The target is a ubiquitin-like domain-containing protein from the fungus Serpula lacrymans var. lacrymans. The site spans exposed strands, nearby helices and loops, and is rich in arginine and lysine.

Target sequence: MSADYPDDDKRRKIQLKVVFQGRTLYFSTKRTSSLRRLIDAAADRLGIDRDAVRFQYNGITLRGDERETPQELDMEEDDEIDVHIEQIGGYGPCDNIDARRANAATGLLH

Starting minibinder, with 74 residues: SFEELSEEELKRLLRILEELLEYLDEIYDYPGLIAVEGGDAAEIRAANRRNQRIVRTMMNIVARMIREVRRLLA

In silico complex, binder last:
Amino acid sequence: MSADYPDDDKRRKIQLKVVFQGRTLYFSTKRTSSLRRLIDAAADRLGIDRDAVRFQYNGITLRGDERETPQELDMEEDDEIDVHIEQIGGYGPCDNIDARRANAATGLLH
Amino acid sequence: SFEELSEEELKRLLRILEELLEYLDEIYDYPGLIAVEGGDAAEIRAANRRNQRIVRTMMNIVARMIREVRRLLA
């Protein structure tokens, strides 16, 4: 195998959609590149905290792992990644504290 | 022509070219040379592909220059 990256086909990018709350972003990424870069770019463009959402592809939650690539997940042109607000285990109406009663609820945790 | 450069000048040029190629590679690898919100998927894909071809052409030119400089230093 003489040439590592001889032609553009091995470096070809595919277009993926990222959808959040009715907003659709289009990203172009190499099939061999980690989806972490795409996830970080999408969160930045959407103005959201990466840790406040989860990205899902075909029911798989994407972790931003260095091994999660379009090629590994067999993604194709215009495939869709859905963004959902991450559910944080807490109570809204009781202002959050009941789950912490099993702990010595200090109320001063920062 | 690179043939008129001294060995030290060729080494400096090589470092510059290698850094430039690395930078172009980072630009090419960045998801969406133009990350776009909304619009027509096919038109966006075509525009991004045009931009990708431009960057790739620049990379090919720099890679050829690197090969020539390395040949002269061999």

The binder brings two helices and a short strand to this site. All structures and binding outcomes here are computed predictions, not measurements. Each mutant is compared with the parent, the best design so far, and edits always refer to the binder.

## Mutant 1

Q: Asp25, in the first helix, forms a salt bridge with target Arg11. What does Asp25Gln do?

A: It ranks lower, with no reliable binding pose. A neutral amide probably cannot replace the charge pairing.

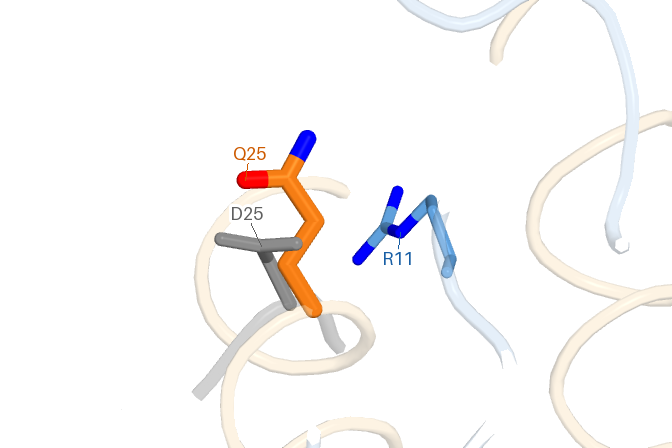
Asp25Gln overlaid on the parent's pose near target Arg11, with the old side chain gray, the new orange and target residues blue. Throughout, dashed lines are the polar contacts of just the one model drawn; the text counts only contacts that most of the models share.

## Mutant 2

Q: Asp29 pairs with target Lys30, Ala35 touches target Phe27 and Arg45, and Arg56 has no steady partner. How does Asp29Glu/Ala35Val/Arg56Tyr fare?

A: It ranks about level, so the parent stays. Glu29 also reaches target Arg11 and Tyr56 meets target Tyr5 and Pro6, but binder Tyr28 loses packing against target Lys13. Gains and losses may cancel.

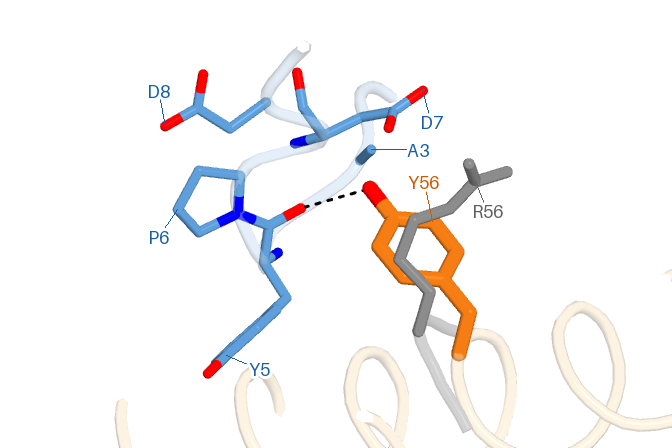
Arg56Tyr beside target Tyr5 and Pro6.

## Mutant 3

Q: Gln52, in the second helix, rests on target Lys13 and hydrogen-bonds to target Ser28. What about Gln52Glu?

A: It ranks higher and becomes the parent. Glu52 keeps both contacts, though two backbone hydrogen bonds elsewhere disappear. A negative charge beside the lysine is the likely benefit.

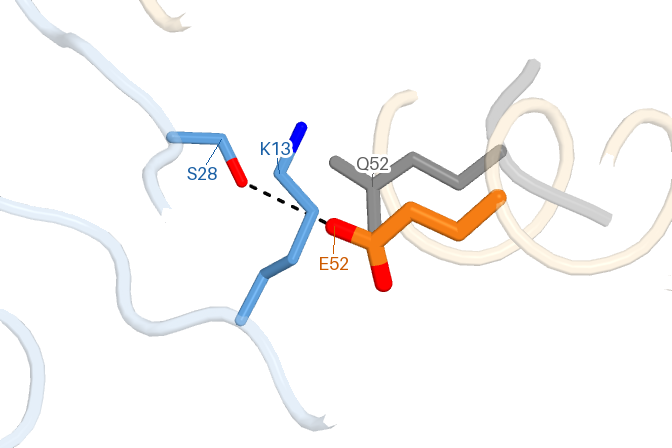
Gln52Glu with target Lys13 and Ser28.

## Mutant 4

Q: On the binder's strand, Ala35 lies against target Phe27, its backbone bonded to target Arg45. What follows from Ala35Asp?

A: The edit is expected to reduce affinity. Asp35 forms salt bridges with target Arg23 and Arg45, but binder Val36 loses its backbone bond to target Tyr26 and binder Glu37 its bridge to Arg23. The charge seems to disturb strand pairing.

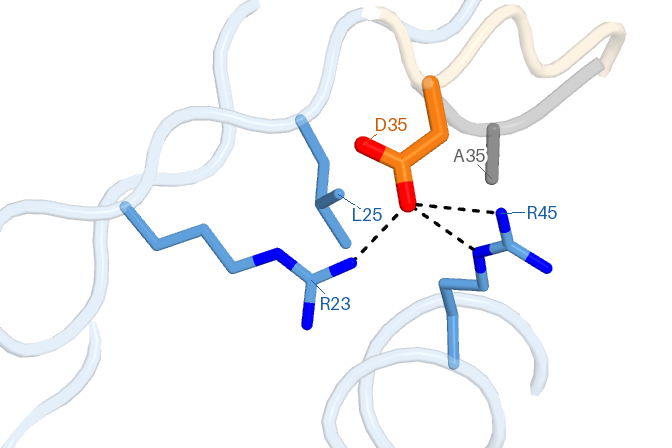
Ala35Asp near target Arg23, Leu25 and Arg45, with the old binder overlaid on the new pose.

## Mutant 5

Q: Binder Ala41 and Arg45 bond through their backbones to target Gln15 and contact target Tyr26 and Asp78 respectively, while Asn60 touches target Tyr5. How does Ala41Ile/Arg45Lys/Asn60Lys compare?

A: It ranks lower. Lys45 keeps the salt bridge to Asp78, but both bonds to Gln15 go, as does binder Val36's strand pairing. No single edit can be blamed.

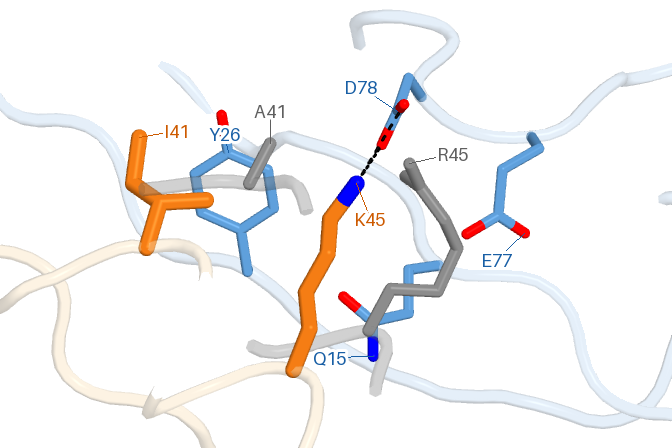
Arg45Lys and Ala41Ile among target Gln15, Tyr26, Glu77 and Asp78.

## Mutant 6

Q: Leu33, in a loop, has no steady target contact. Does Leu33Tyr matter?

A: The ranking is essentially unchanged, and the parent stays. Tyr33 finds no lasting partner either, although binder Glu52 gains a salt bridge to target Lys13.

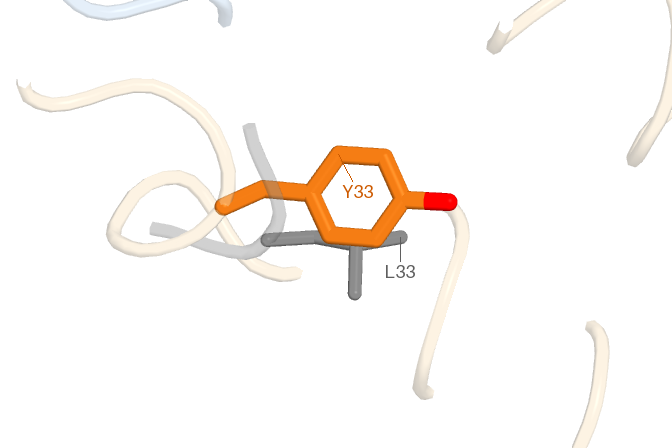
Leu33Tyr, with no target residue close enough to draw.

## Mutant 7

Q: Glu26 pairs with target Arg37, Ile44 packs against target Tyr26, and Met59 against target Tyr5. What does Glu26Lys/Ile44Val/Met59Lys do?

A: It ranks far lower and yields no dependable pose. Adding lysines near a positive surface and trimming a hydrophobic contact could each contribute.

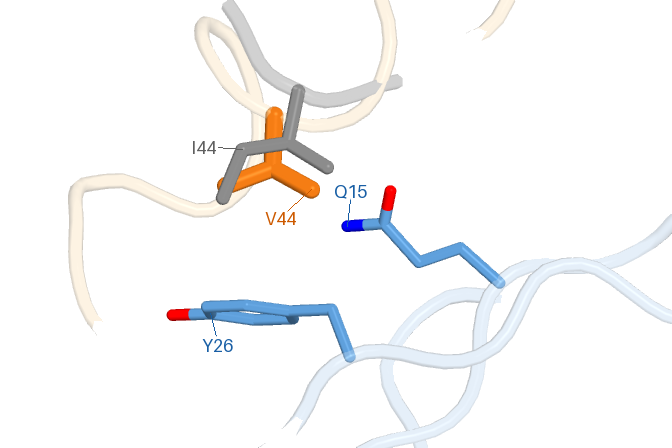
Ile44Val near target Gln15 and Tyr26.

## Mutant 8

Q: Leu33 lacks a partner, Ile34 grazes target Tyr26 and Phe27, and Val36 pairs backbones with Tyr26. What comes of Leu33Tyr/Ile34Val/Val36Ala?

A: The set is expected to enhance affinity and is carried forward. Tyr33 now lies on target Leu25, Phe27 and Arg45, while Val34 and Ala36 have no steady contacts. Since Leu33Tyr alone made little difference, the smaller neighbours may let the ring settle.

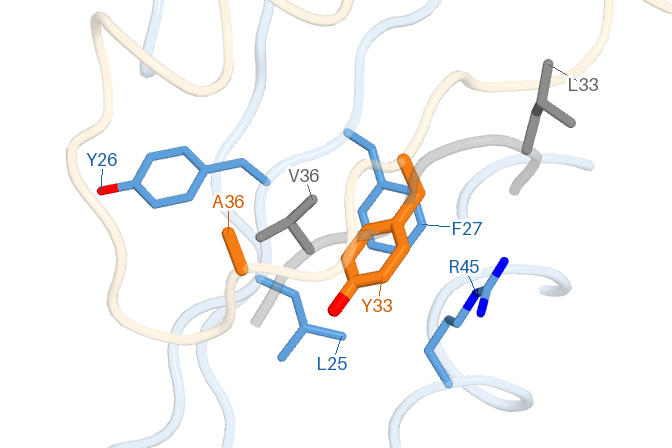
Leu33Tyr and Val36Ala near target Leu25, Tyr26, Phe27 and Arg45, with the old binder overlaid on the new pose.

## Mutant 9

Q: Asn48, in the second helix, touches target Ser28. How does Asn48Met fare?

A: It ranks lower. Met48 spreads across target Gln15, Tyr26, Phe27 and Ser28, but binder Ala41 and Arg49 lose hydrogen bonds to target Gln15 and Lys13. The longer chain may crowd its neighbours.

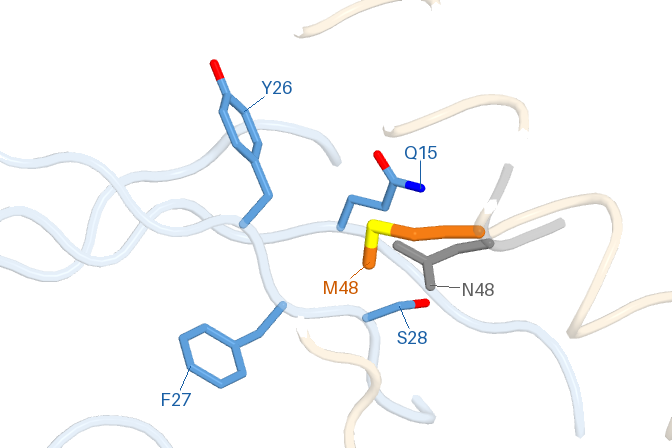
Asn48Met against target Gln15, Tyr26, Phe27 and Ser28.

## Mutant 10

Q: Pro31, in the loop, packs against target Arg37 and Leu38. What happens with Pro31Glu?

A: It ranks far lower. Glu31 pairs with target Lys30 instead, and binder Tyr28 loses contacts with target Arg11 and Lys13. Proline probably supplies both packing and a useful loop shape.

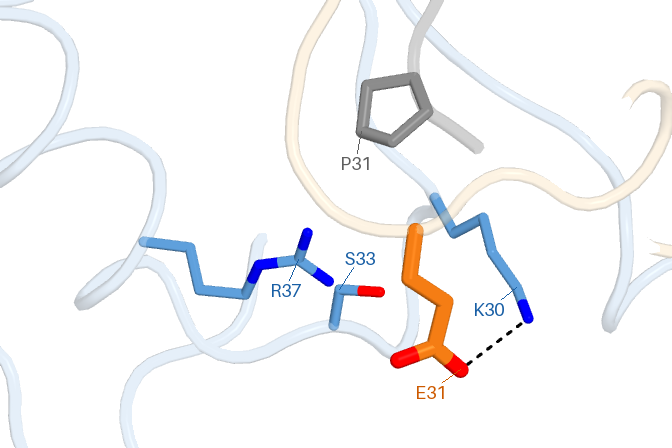
Pro31Glu near target Lys30, Ser33 and Arg37, with the old binder overlaid on the new pose.

## Mutant 11

Q: Asp25 now only brushes target Tyr5 and Arg11. What does Asp25Leu do?

A: A large drop in affinity is predicted, with no trustworthy pose. Such light contacts do not explain it, but glutamine also ranked lower, suggesting that the negative charge matters.

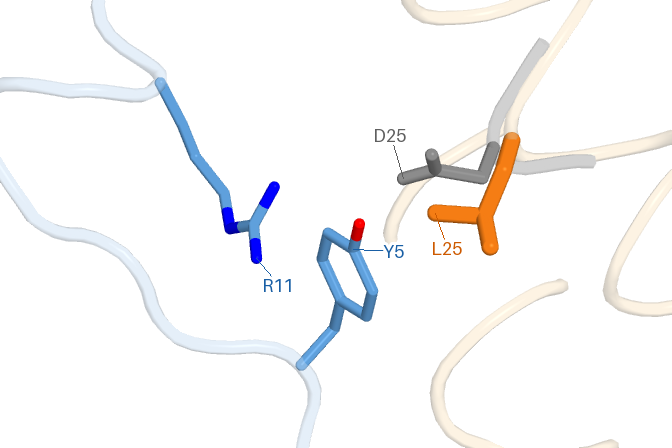
Asp25Leu near target Tyr5 and Arg11.

## Mutant 12

Q: Glu37 pairs with target Arg23 and touches target Leu25, while Met59 rests on target Tyr5. What about Glu37Asp/Met59Gln?

A: This mutant ranks higher and becomes the parent. Asp37 has no steady contact, but Gln59 hydrogen-bonds to target Tyr5 and Arg11, and binder Arg56 and Asn60 also engage Arg11. That polar network may explain the gain, though neither edit is tested alone.

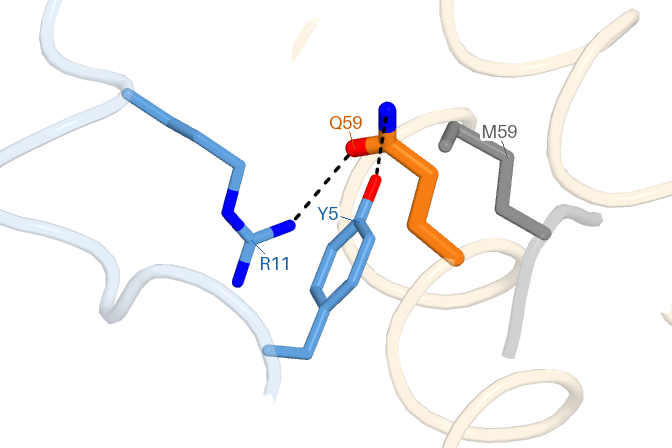
Met59Gln with target Tyr5 and Arg11.

## Mutant 13

Q: Gly32, just before the binder's strand, pairs backbones with target Ser28. What follows from Gly32Pro?

A: It is expected to enhance affinity and is kept. Pro32 retains the bond and packs against target Phe27 and Ala41, while binder Val34 now pairs with target Tyr26. A stiffer loop probably positions the strand, outweighing contacts lost elsewhere.

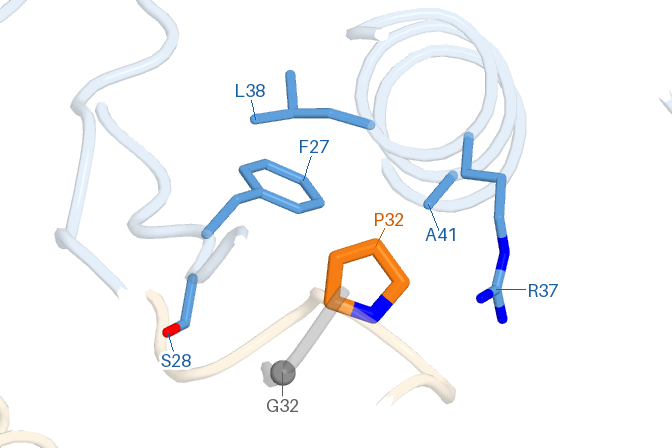
Gly32Pro among target Phe27, Ser28, Arg37, Leu38 and Ala41.

## Mutant 14

Q: Tyr28 packs against target Arg11, Lys13 and Lys30, hydrogen-bonding to the first two. Arg49 touches target Gln15 and pairs with target Glu77. How does Tyr28Val/Arg49Ile fare?

A: It ranks far lower, without a credible pose. Neither nonpolar side chain can make its predecessor's polar contacts, so either loss could be responsible.

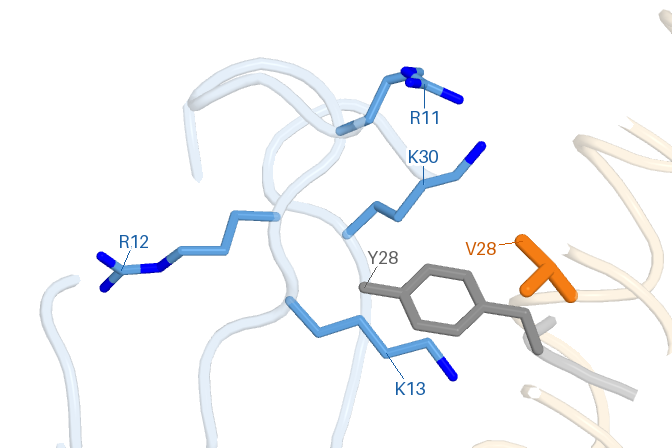
Tyr28Val near target Arg11, Arg12, Lys13 and Lys30.

## Mutant 15

Q: Tyr30 grazes target Arg37, and Ala35 pairs backbones with target Tyr26. What does Tyr30Glu/Ala35Leu do?

A: Predicted affinity falls sharply. Glu30 finds no partner, and Leu35 packs across the target's strands, but the pose shifts and binder Tyr28 loses several contacts. Leucine's bulk may displace the binder, though Glu30 could share the blame.

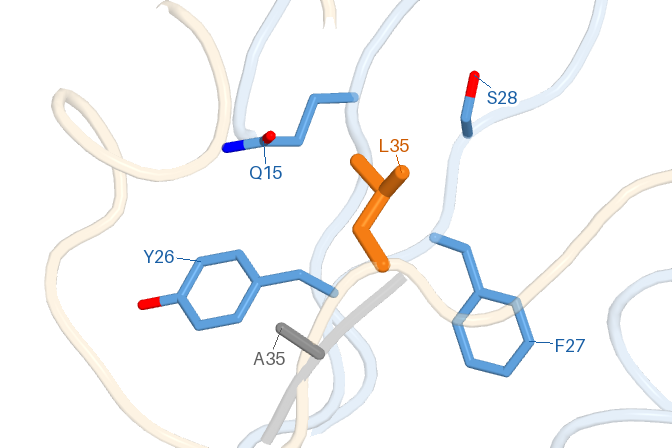
Ala35Leu against target Gln15, Tyr26, Phe27 and Ser28.

## Mutant 16

Q: Glu26 and Val55 now lack steady partners, while Tyr28 contacts target Arg11, Lys13 and Lys30. What about Glu26Gln/Tyr28Met/Val55Ile?

A: It ranks far lower, and no convincing pose emerges. Losing tyrosine's ring and hydroxyl is the likeliest cause, though the edits are not separated.

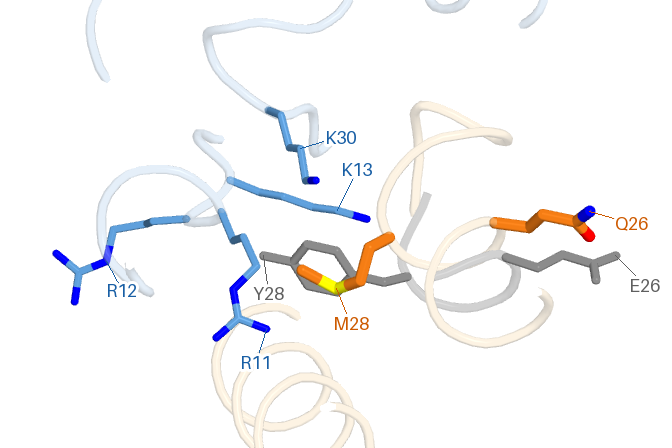
Tyr28Met and Glu26Gln near target Arg11, Arg12, Lys13 and Lys30.

## Mutant 17

Q: Asp29 pairs with target Lys30, its backbone bonded to target Arg37, and Ala36 skims target Thr24 and Leu25. How does Asp29Trp/Ala36Leu compare?

A: It is expected to reduce affinity greatly, with no reliable pose. The lost charge, or added bulk at either position, may be responsible.

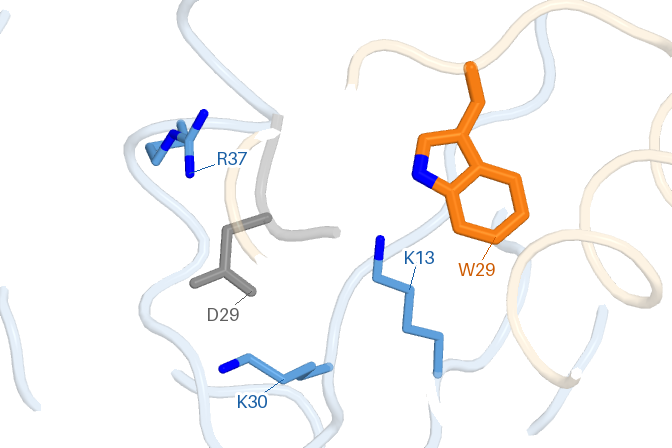
Asp29Trp overlaid on the parent's pose near target Lys13, Lys30 and Arg37.

## Mutant 18

Q: Ala35 now pairs backbones with target Tyr26. What does Ala35Asp do in this parent?

A: It ranks far lower. Asp35 forms a salt bridge with target Arg23 but gives up that backbone bond, and binder Val34 and Asp37 lose strand contacts. Again, aspartate appears to pull the pairing out of alignment.

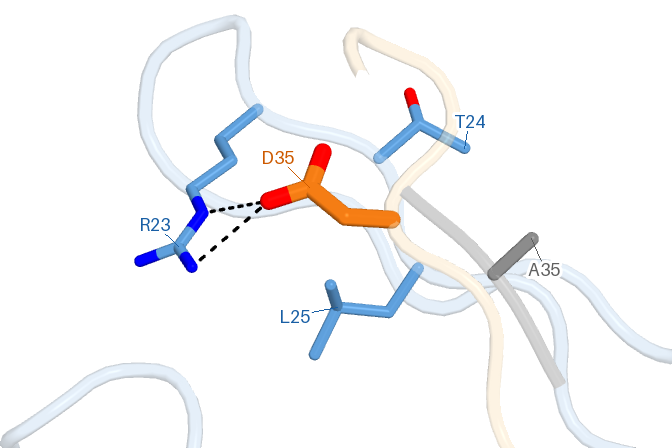
Ala35Asp near target Arg23, Thr24 and Leu25.

## Mutant 19

Q: Arg56 pairs with target Asp8 and packs against target Arg11 and Arg12, close to the latter's like charge. What comes of Arg56Glu?

A: It ranks far lower. Glu56 touches only Arg11, the pose shifts, and binder Val34 loses its strand pairing. Tyrosine was tolerated in an earlier combination, so the cause may be repulsion from Asp8 as well as the lost bridge.

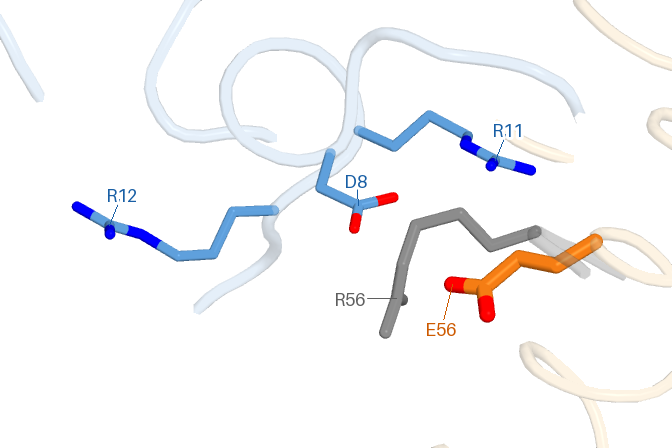
Arg56Glu near target Asp8, Arg11 and Arg12.

## The final design

Mutant 13 is the overall best, carrying Gly32Pro/Leu33Tyr/Ile34Val/Val36Ala/Glu37Asp/Gln52Glu/Met59Gln. It ranks far higher than the start, with a confidently predicted interface.

Final sequence: SFEELSEEELKRLLRILEELLEYLDEIYDYPPYVAADGGDAAEIRAANRRNERIVRTMQNIVARMIREVRRLLA

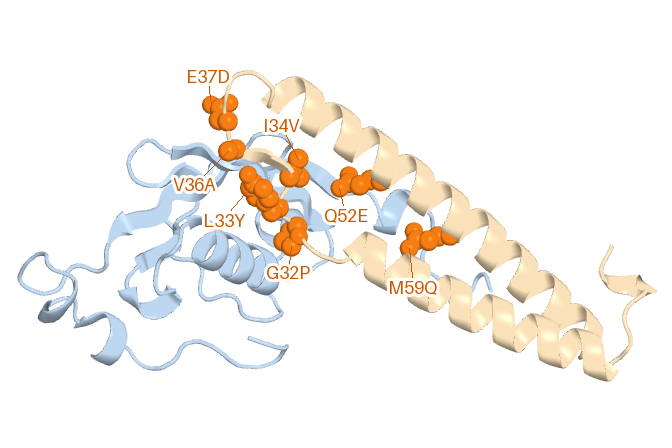
The final complex, target pale blue and binder pale orange, with side chains that differ from the start as orange spheres.

## What this target wants

The predictions favor backbone pairing with target Thr24, Tyr26 and Ser28. On the binder, that goes with prolines at 31 and 32, Tyr33 over target Leu25 and Phe27, and small, uncharged side chains at 34 to 36.

Around the strand, they favor matched charges: binder Asp25 near target Arg11, an acid at 29 for target Lys30, and Glu52 for target Lys13. Binder Arg45 and Arg49 meet target Glu77 and Asp78, and binder Arg56 meets target Asp8. Binder Tyr28 and Gln59 add packing and hydrogen bonds around target Arg11, though neither is tested alone.

They disfavor removing the charge at binder position 25, placing acids at 31, 35 or 56, and methionine at 48. A new salt bridge or extra packing tends not to pay when it displaces existing contacts.